Engineer: The target is a Roadblock/LAMTOR2 domain-containing protein from Pinguiochrysidaceae, with the sequence MASCCERKSGMVPDAKDLLREKLAQIGSIFPGYSVACILDCGGEVIVHTGTKDIDGDLPSAISSLQLAAGQFASHLSQTDCPAIHVSGDKVMFSCYELDANLLAVYSDTTVDTFDMVAKDEEVRTKLLVELRLMLQNLHRVP

The starting minibinder is RIDLYILLKNNEDYEYVRITAEKEDGKIKYKASRYKNEDGEFEEFEEYEGDEEEYEYEDEDELKLFILLHKDAFEDLEDYGIKL

Analyst: All structures and shifts in binding here are computed predictions, unconfirmed by measurement.

Engineer: The first step changes the binder by Tyr16→Ala, Leu63→Tyr and Leu77→Asp. Does this variant bind less well?

Analyst: Yes, it is predicted to bind less well, so the starting design remains the parent sequence. Ala16 loses tyrosine's contact with target Val117, Asp77 loses leucine's contact with target Phe93, and the binder shifts. Position 63 makes no lasting contact either way. Giving up hydrophobic contacts is the likely cost.

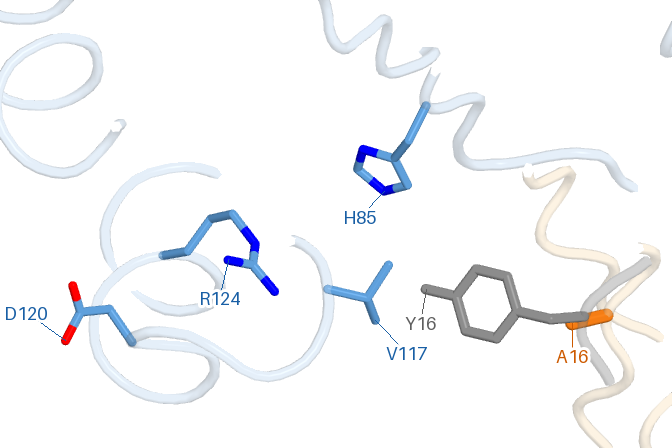
Tyr16→Ala near target His85, Val117, Asp120 and Arg124, with the old side chain gray, the new one orange and target residues blue. Here and below, any dashes link polar atoms that lie close in one sampled model; the text goes by what most predictions agree on, which may be fewer bonds.

Engineer: Are Lys9→Arg, Leu65→Gln, Phe66→Gly and Ala73→Pro tolerated without loss of affinity?

Analyst: Yes, and predicted affinity even improves, making this the parent sequence. On the binder's first strand, Arg9 keeps the backbone hydrogen bond to target Asp80 and adds a salt bridge. In its second helix, Gln65 hydrogen-bonds to target His75 and Pro73 settles against target Leu65. Gly66 largely gives up target Phe72, but binder Leu69 now reaches it. No single change can be credited.

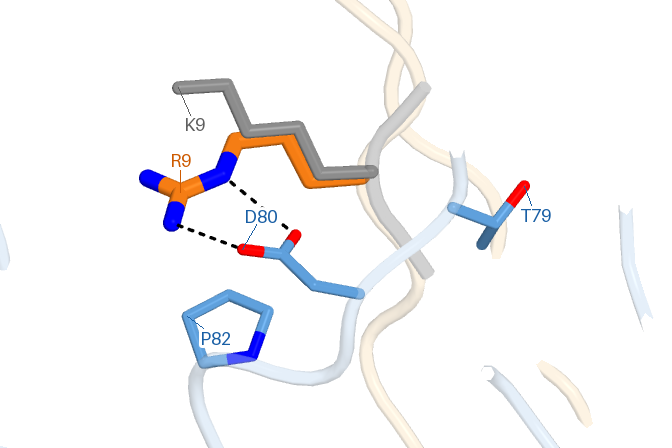
Lys9→Arg beside target Thr79, Asp80 and Pro82.

Engineer: Do Glu62→Asp and Ile82→Phe hurt binding?

Analyst: No, they are predicted to help, and both carry forward. Asp62 keeps the contact with target Leu76. In the binder's tail, Ile82 touches target Val91 and Phe93, whereas Phe82 also reaches Val86, Ser87, Gly88, Met92 and Tyr106. The ring probably fills this largely hydrophobic site better, though it is not tested alone.

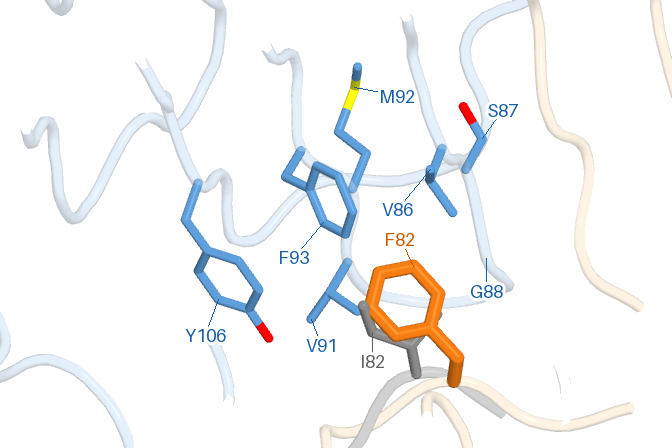
Ile82→Phe among target Val86, Val91, Met92, Phe93 and Tyr106.

Engineer: With Arg1→Tyr, Asp3→Glu, Tyr5→Leu and Leu63→Gln, does the variant bind less well than the parent sequence?

Analyst: Yes, less well in the model. Glu3 gains a hydrogen bond to target Thr113, and Leu5 keeps the strand pairing with target His85 but loses tyrosine's contact with Phe114. Binder Leu4 and Ile6 also lose contacts, while positions 1 and 63 stay peripheral. Looser packing along the strand may outweigh the new bond.

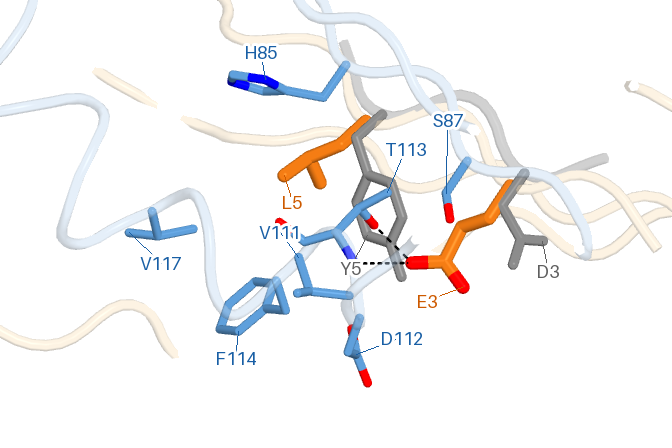
Tyr5→Leu and Asp3→Glu near target His85, Ser87, Thr113 and Phe114.

Engineer: Is affinity preserved with Ile2→Lys, Leu7→Val, Asn11→His and Leu69→Met?

Analyst: No, much of the predicted affinity is lost. The shorter Val7 still pairs with target Ala83 but misses Pro82, and Met69 gives up leucine's hold on target Gln71 and Phe72. Positions 2 and 11 have little contact either way. Weakening both strand and helix could explain the drop.

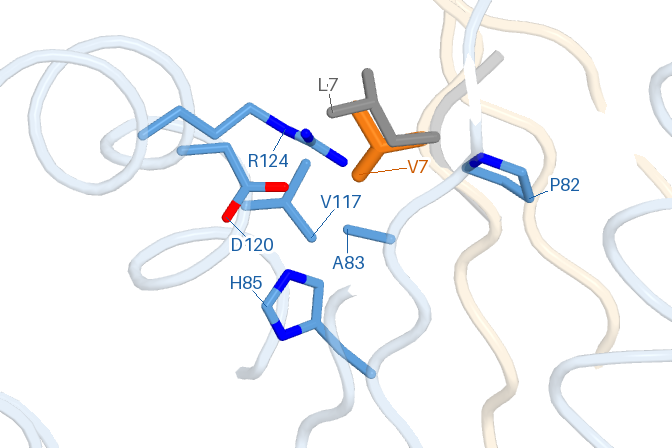
Leu7→Val near target Pro82, Ala83 and His85.

Engineer: Do Asn10→Ser and Leu77→Lys hurt binding?

Analyst: Yes, the predicted damage is large. Ser10 trades packing against target Gln78 for a hydrogen bond to its backbone and a contact with Thr79. Lys77 loses leucine's contact with target Leu65, the binder moves, and its Leu4 and Ile6 lose hydrophobic partners. As with aspartate, a charge at 77 seems ill suited to this nonpolar surface.

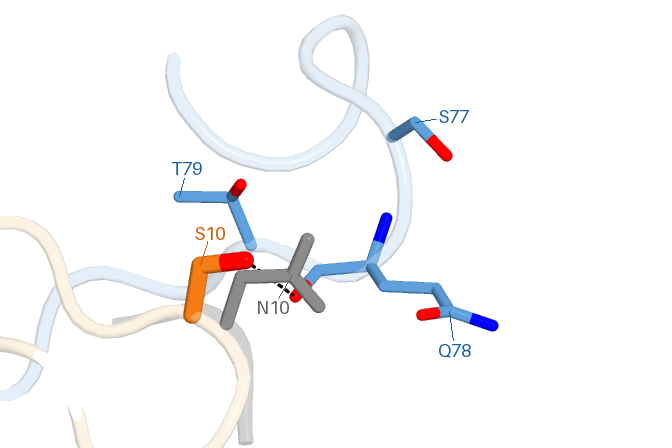
Asn10→Ser beside target Ser77, Gln78 and Thr79.

Engineer: Does a variant with Tyr5→His and Leu77→Phe bind less well?

Analyst: Yes, computed binding is weaker. Phe77 extends beyond target Leu65 to Leu58, Ala61, Val86 and Phe93. However, His5 exchanges target Thr113 and Phe114 for Met116, and binder Ile6 and Asp62 lose target Phe72 and Leu76, respectively. Either change could be responsible, so broader local contact is no guarantee of improvement.

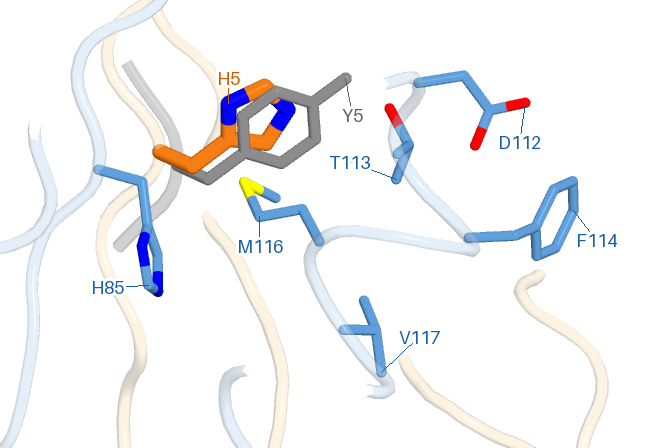
Tyr5→His near target His85, Thr113, Phe114 and Met116.

Engineer: Are Val17→Leu, Arg34→Val, Leu69→Val and Leu77→Tyr tolerated?

Analyst: No, predicted affinity falls steeply. Leu17 still meets target Phe72, but Val69 loses Gln71 and Phe72, Tyr77 loses target Leu65, and Val34 drops a faint contact with target Leu76. The binder is displaced, plausibly because its helix loses the support of those leucines.

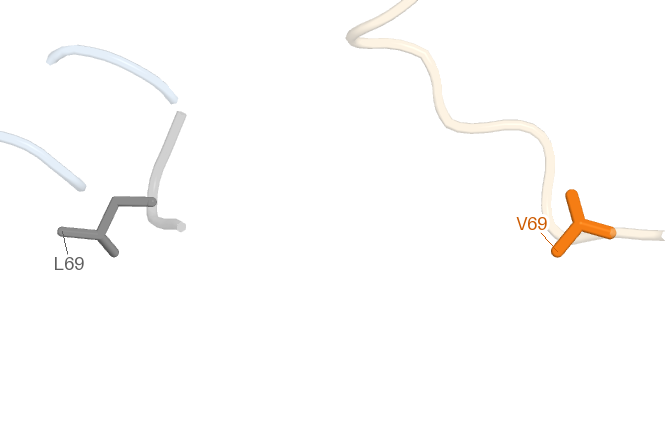
Leu69→Val with the old binder overlaid on the new pose and no target residue near enough to draw.

Engineer: Do Val17→Tyr, His70→Asp, Tyr80→His and Phe82→Ser hurt binding?

Analyst: Yes, severely, according to the prediction. Tyr17 adds target Leu76, but Asp70 lets go of target Ala68 and Ala69, His80 leaves the patch around target Asp57 and Leu58, and Ser82 vacates the site around target Phe93. The binder shifts, probably because these smaller polar residues leave its helix and tail unanchored.

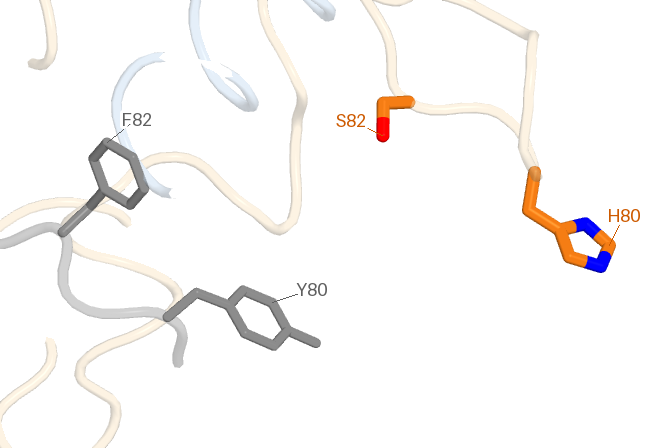
Phe82→Ser and Tyr80→His with the old binder overlaid on the new pose and no target residue near enough to draw.

Engineer: With Arg1→Pro, Tyr5→Phe, Leu8→Ile and Glu15→Met, does the variant bind less well?

Analyst: Yes, it is expected to. Phe5 keeps tyrosine's partners, Pro1 and Met15 only graze the target, and Ile8 trades target Ala73 for Phe72, Leu76 and Thr79. Those contacts don't explain the decline, although binder Leu69, His70 and Leu77 lose some packing elsewhere.

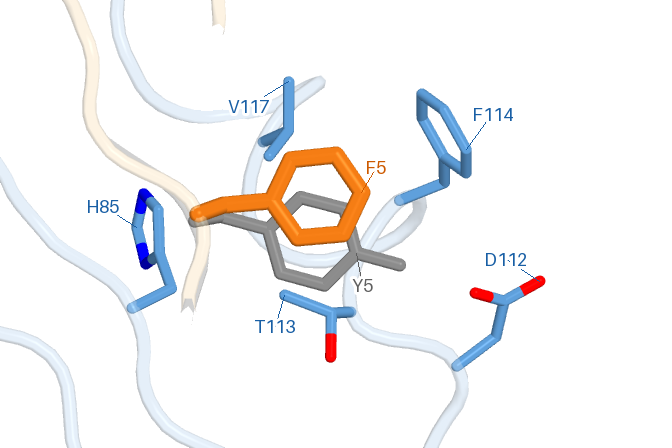
Tyr5→Phe near target His85, Thr113 and Phe114.

Engineer: Are Leu7→Lys, Leu8→Met and His70→Val tolerated without loss of affinity?

Analyst: Yes, and computed affinity rises, giving a new parent sequence. Lys7 retains target Pro82 and Ala83, presumably through its long aliphatic stem. Where Leu8 touches only target Ala73, the flexible Met8 also reaches Phe72, Leu76 and Gln78. Val70 keeps target Ala68 and trades Ala69, including a hydrogen bond, for Phe72. Fuller hydrophobic cover of Phe72 may be the shared benefit.

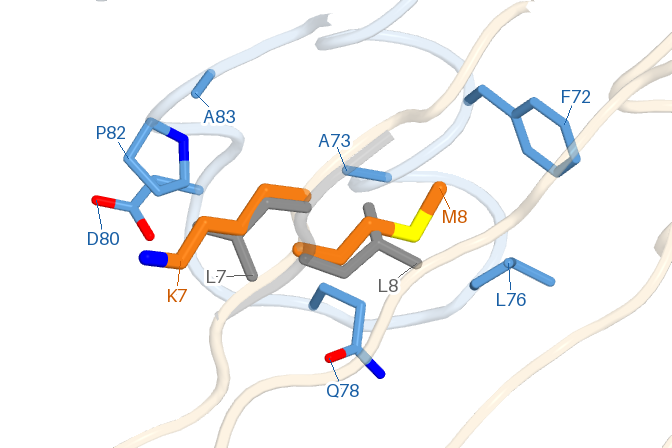
Leu7→Lys and Leu8→Met beside target Phe72, Ala73, Leu76, Gln78, Pro82 and Ala83.

Engineer: Do Val17→Phe, Asp62→Glu and Pro73→Leu hurt binding?

Analyst: Yes, modelled binding suffers. Phe17 and Leu73 keep their predecessors' partners, but Glu62 loses aspartate's hydrogen bond to target His75. Binder Leu77 also comes away from target Val86 and Phe93, suggesting that the helix sits less snugly.

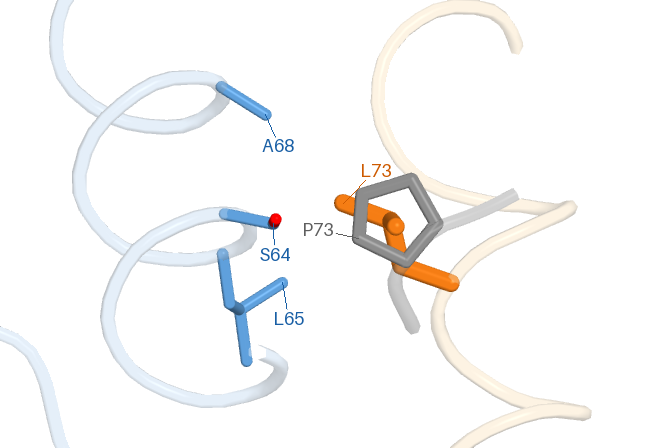
Pro73→Leu near target Ser64, Leu65 and Ala68.

Engineer: Does a variant with Ile6→Leu, Arg9→Gln, Asp62→Glu and Tyr80→Leu bind less well?

Analyst: No, it is predicted to bind about as well, and the parent sequence stays. Leu6 adds target Cys81, and Leu80 keeps most of tyrosine's patch, though not target Ala61. Gln9 preserves the backbone bonds but loses the salt bridge to target Asp80, and Glu62 again misses target His75. Neither side-chain interaction appears essential, though gains may mask losses.

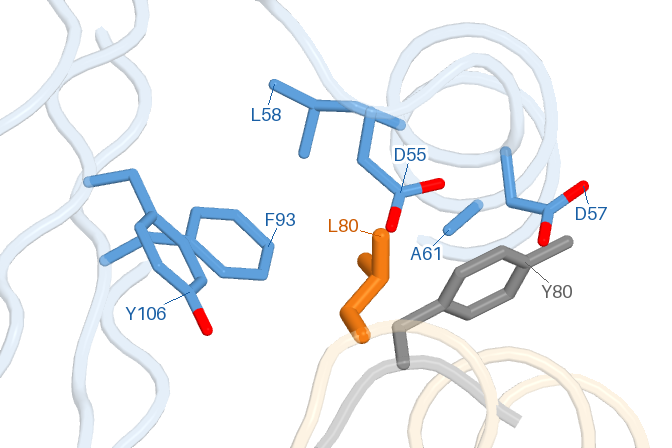
Tyr80→Leu near target Asp55, Asp57, Leu58 and Ala61.

Engineer: Is affinity preserved with Leu4→Val, Asp62→Gln and Gly66→Glu?

Analyst: No, predicted affinity drops. Val4 keeps target Leu65 but trades Ile84 for Val86. Gln62 bonds to the backbone of target His75, while Glu66 also bonds to His75 and lies against Phe72 and Leu76. Binder Met8, Gln65 and Leu77 lose contacts, so the added bulk may disturb the fit, but the cause is unclear.

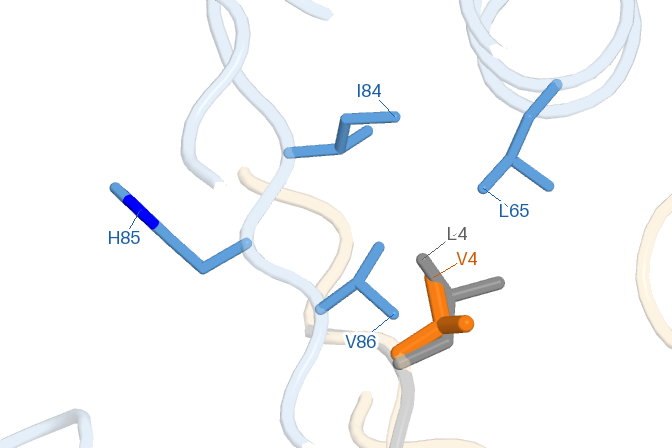
Leu4→Val near target Leu65, Ile84, His85 and Val86.

Engineer: Do Asp3→Lys, Tyr80→Trp and Phe82→Arg hurt binding?

Analyst: Yes, they are predicted to weaken it. Lys3 keeps the backbone bond to target Ser87, but the bulkier Trp80 loses target Leu58 and Ala61, and Arg82 abandons the site around target Val91 and Phe93. A charged side chain is probably a poor substitute for the ring there.

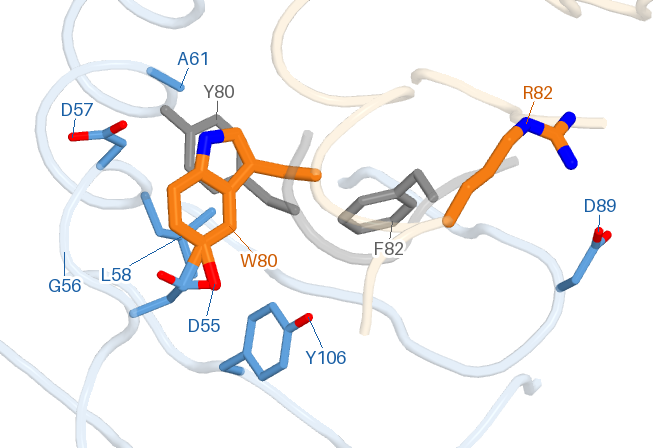
Tyr80→Trp and Phe82→Arg near target Asp55, Asp57, Leu58, Asp89 and Tyr106.

Engineer: With Tyr5→Met, Tyr35→Leu and Gln65→Ile, does the variant bind less well?

Analyst: No, about equally well in the model, so the parent sequence is kept. Met5 retains the backbone bond to target His85 and, although it loses packing there, touches Thr113, Phe114 and Val117. Leu35 still meets target Phe114, and Ile65 target His75. Preserving these partners may explain the tolerance.

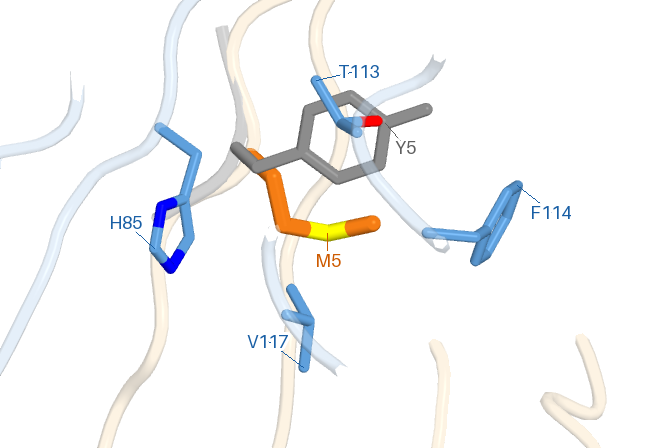
Tyr5→Met near target His85, Thr113, Phe114 and Val117.

Engineer: Are Asp3→Glu, Val17→Pro, Gly66→Asn and Phe82→Leu tolerated?

Analyst: No, predicted binding is far worse, and the binder cannot be placed reliably, so its contacts are unknown. Proline removes a backbone hydrogen-bond donor and could disrupt the second strand, where Val17 meets target Phe72. Leucine may also underfill the site of binder Phe82. Both ideas are conjecture.

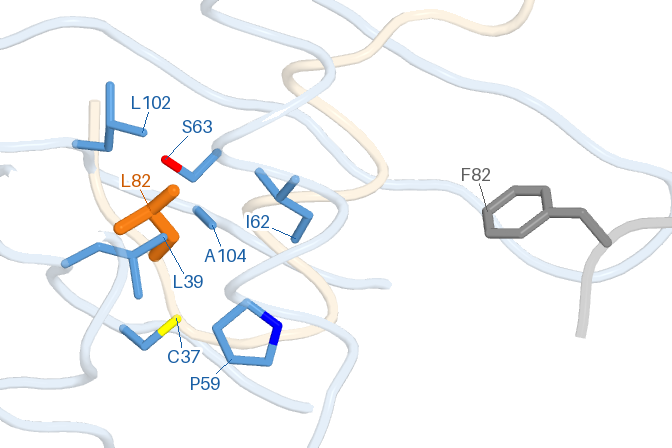
Phe82→Leu with the variant overlaid on the parent's pose, near target Cys37, Leu39, Pro59, Ile62 and Leu102.

Engineer: Which design is best overall?

Analyst: The one carrying Leu7→Lys, Leu8→Met, Lys9→Arg, Glu62→Asp, Leu65→Gln, Phe66→Gly, His70→Val, Ala73→Pro and Ile82→Phe. It is predicted to bind far better than the start, with a confidently modelled interface. Its sequence is RIDLYIKMRNNEDYEYVRITAEKEDGKIKYKASRYKNEDGEFEEFEEYEGDEEEYEYEDEDDLKQGILLVKDPFEDLEDYGFKL

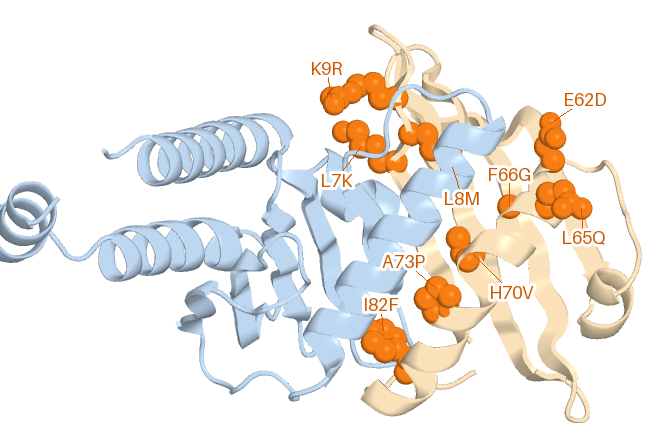
The final complex, with the target pale blue, the binder pale orange and side chains that differ from the start as orange spheres.

Engineer: What does this target want from a binder?

Analyst: The predictions favor a strand, binder residues 3 to 9, paired through its backbone with target Ser87, His85, Ala83 and Asp80. Along it they favor hydrophobic side chains at 4, 6 and 8, tyrosine or methionine at 5 to reach target Phe114, and a long side chain at 7. Arginine suits position 9, though its salt bridge seems dispensable.

They also favor nonpolar cover for target Phe72 from binder Met8, Val17, Leu69 and Val70, with Asp62 beside target His75, glycine at 66 and proline at 73. At the binder's far end, they favor leucine at 77, tyrosine or leucine at 80, and phenylalanine at 82 in the site around target Val91 and Phe93.

They argue against charge at 77 or 82, a small polar residue at 82, replacing Leu69, and proline in the second strand. Since every step combines changes, these preferences are inferences rather than isolated effects.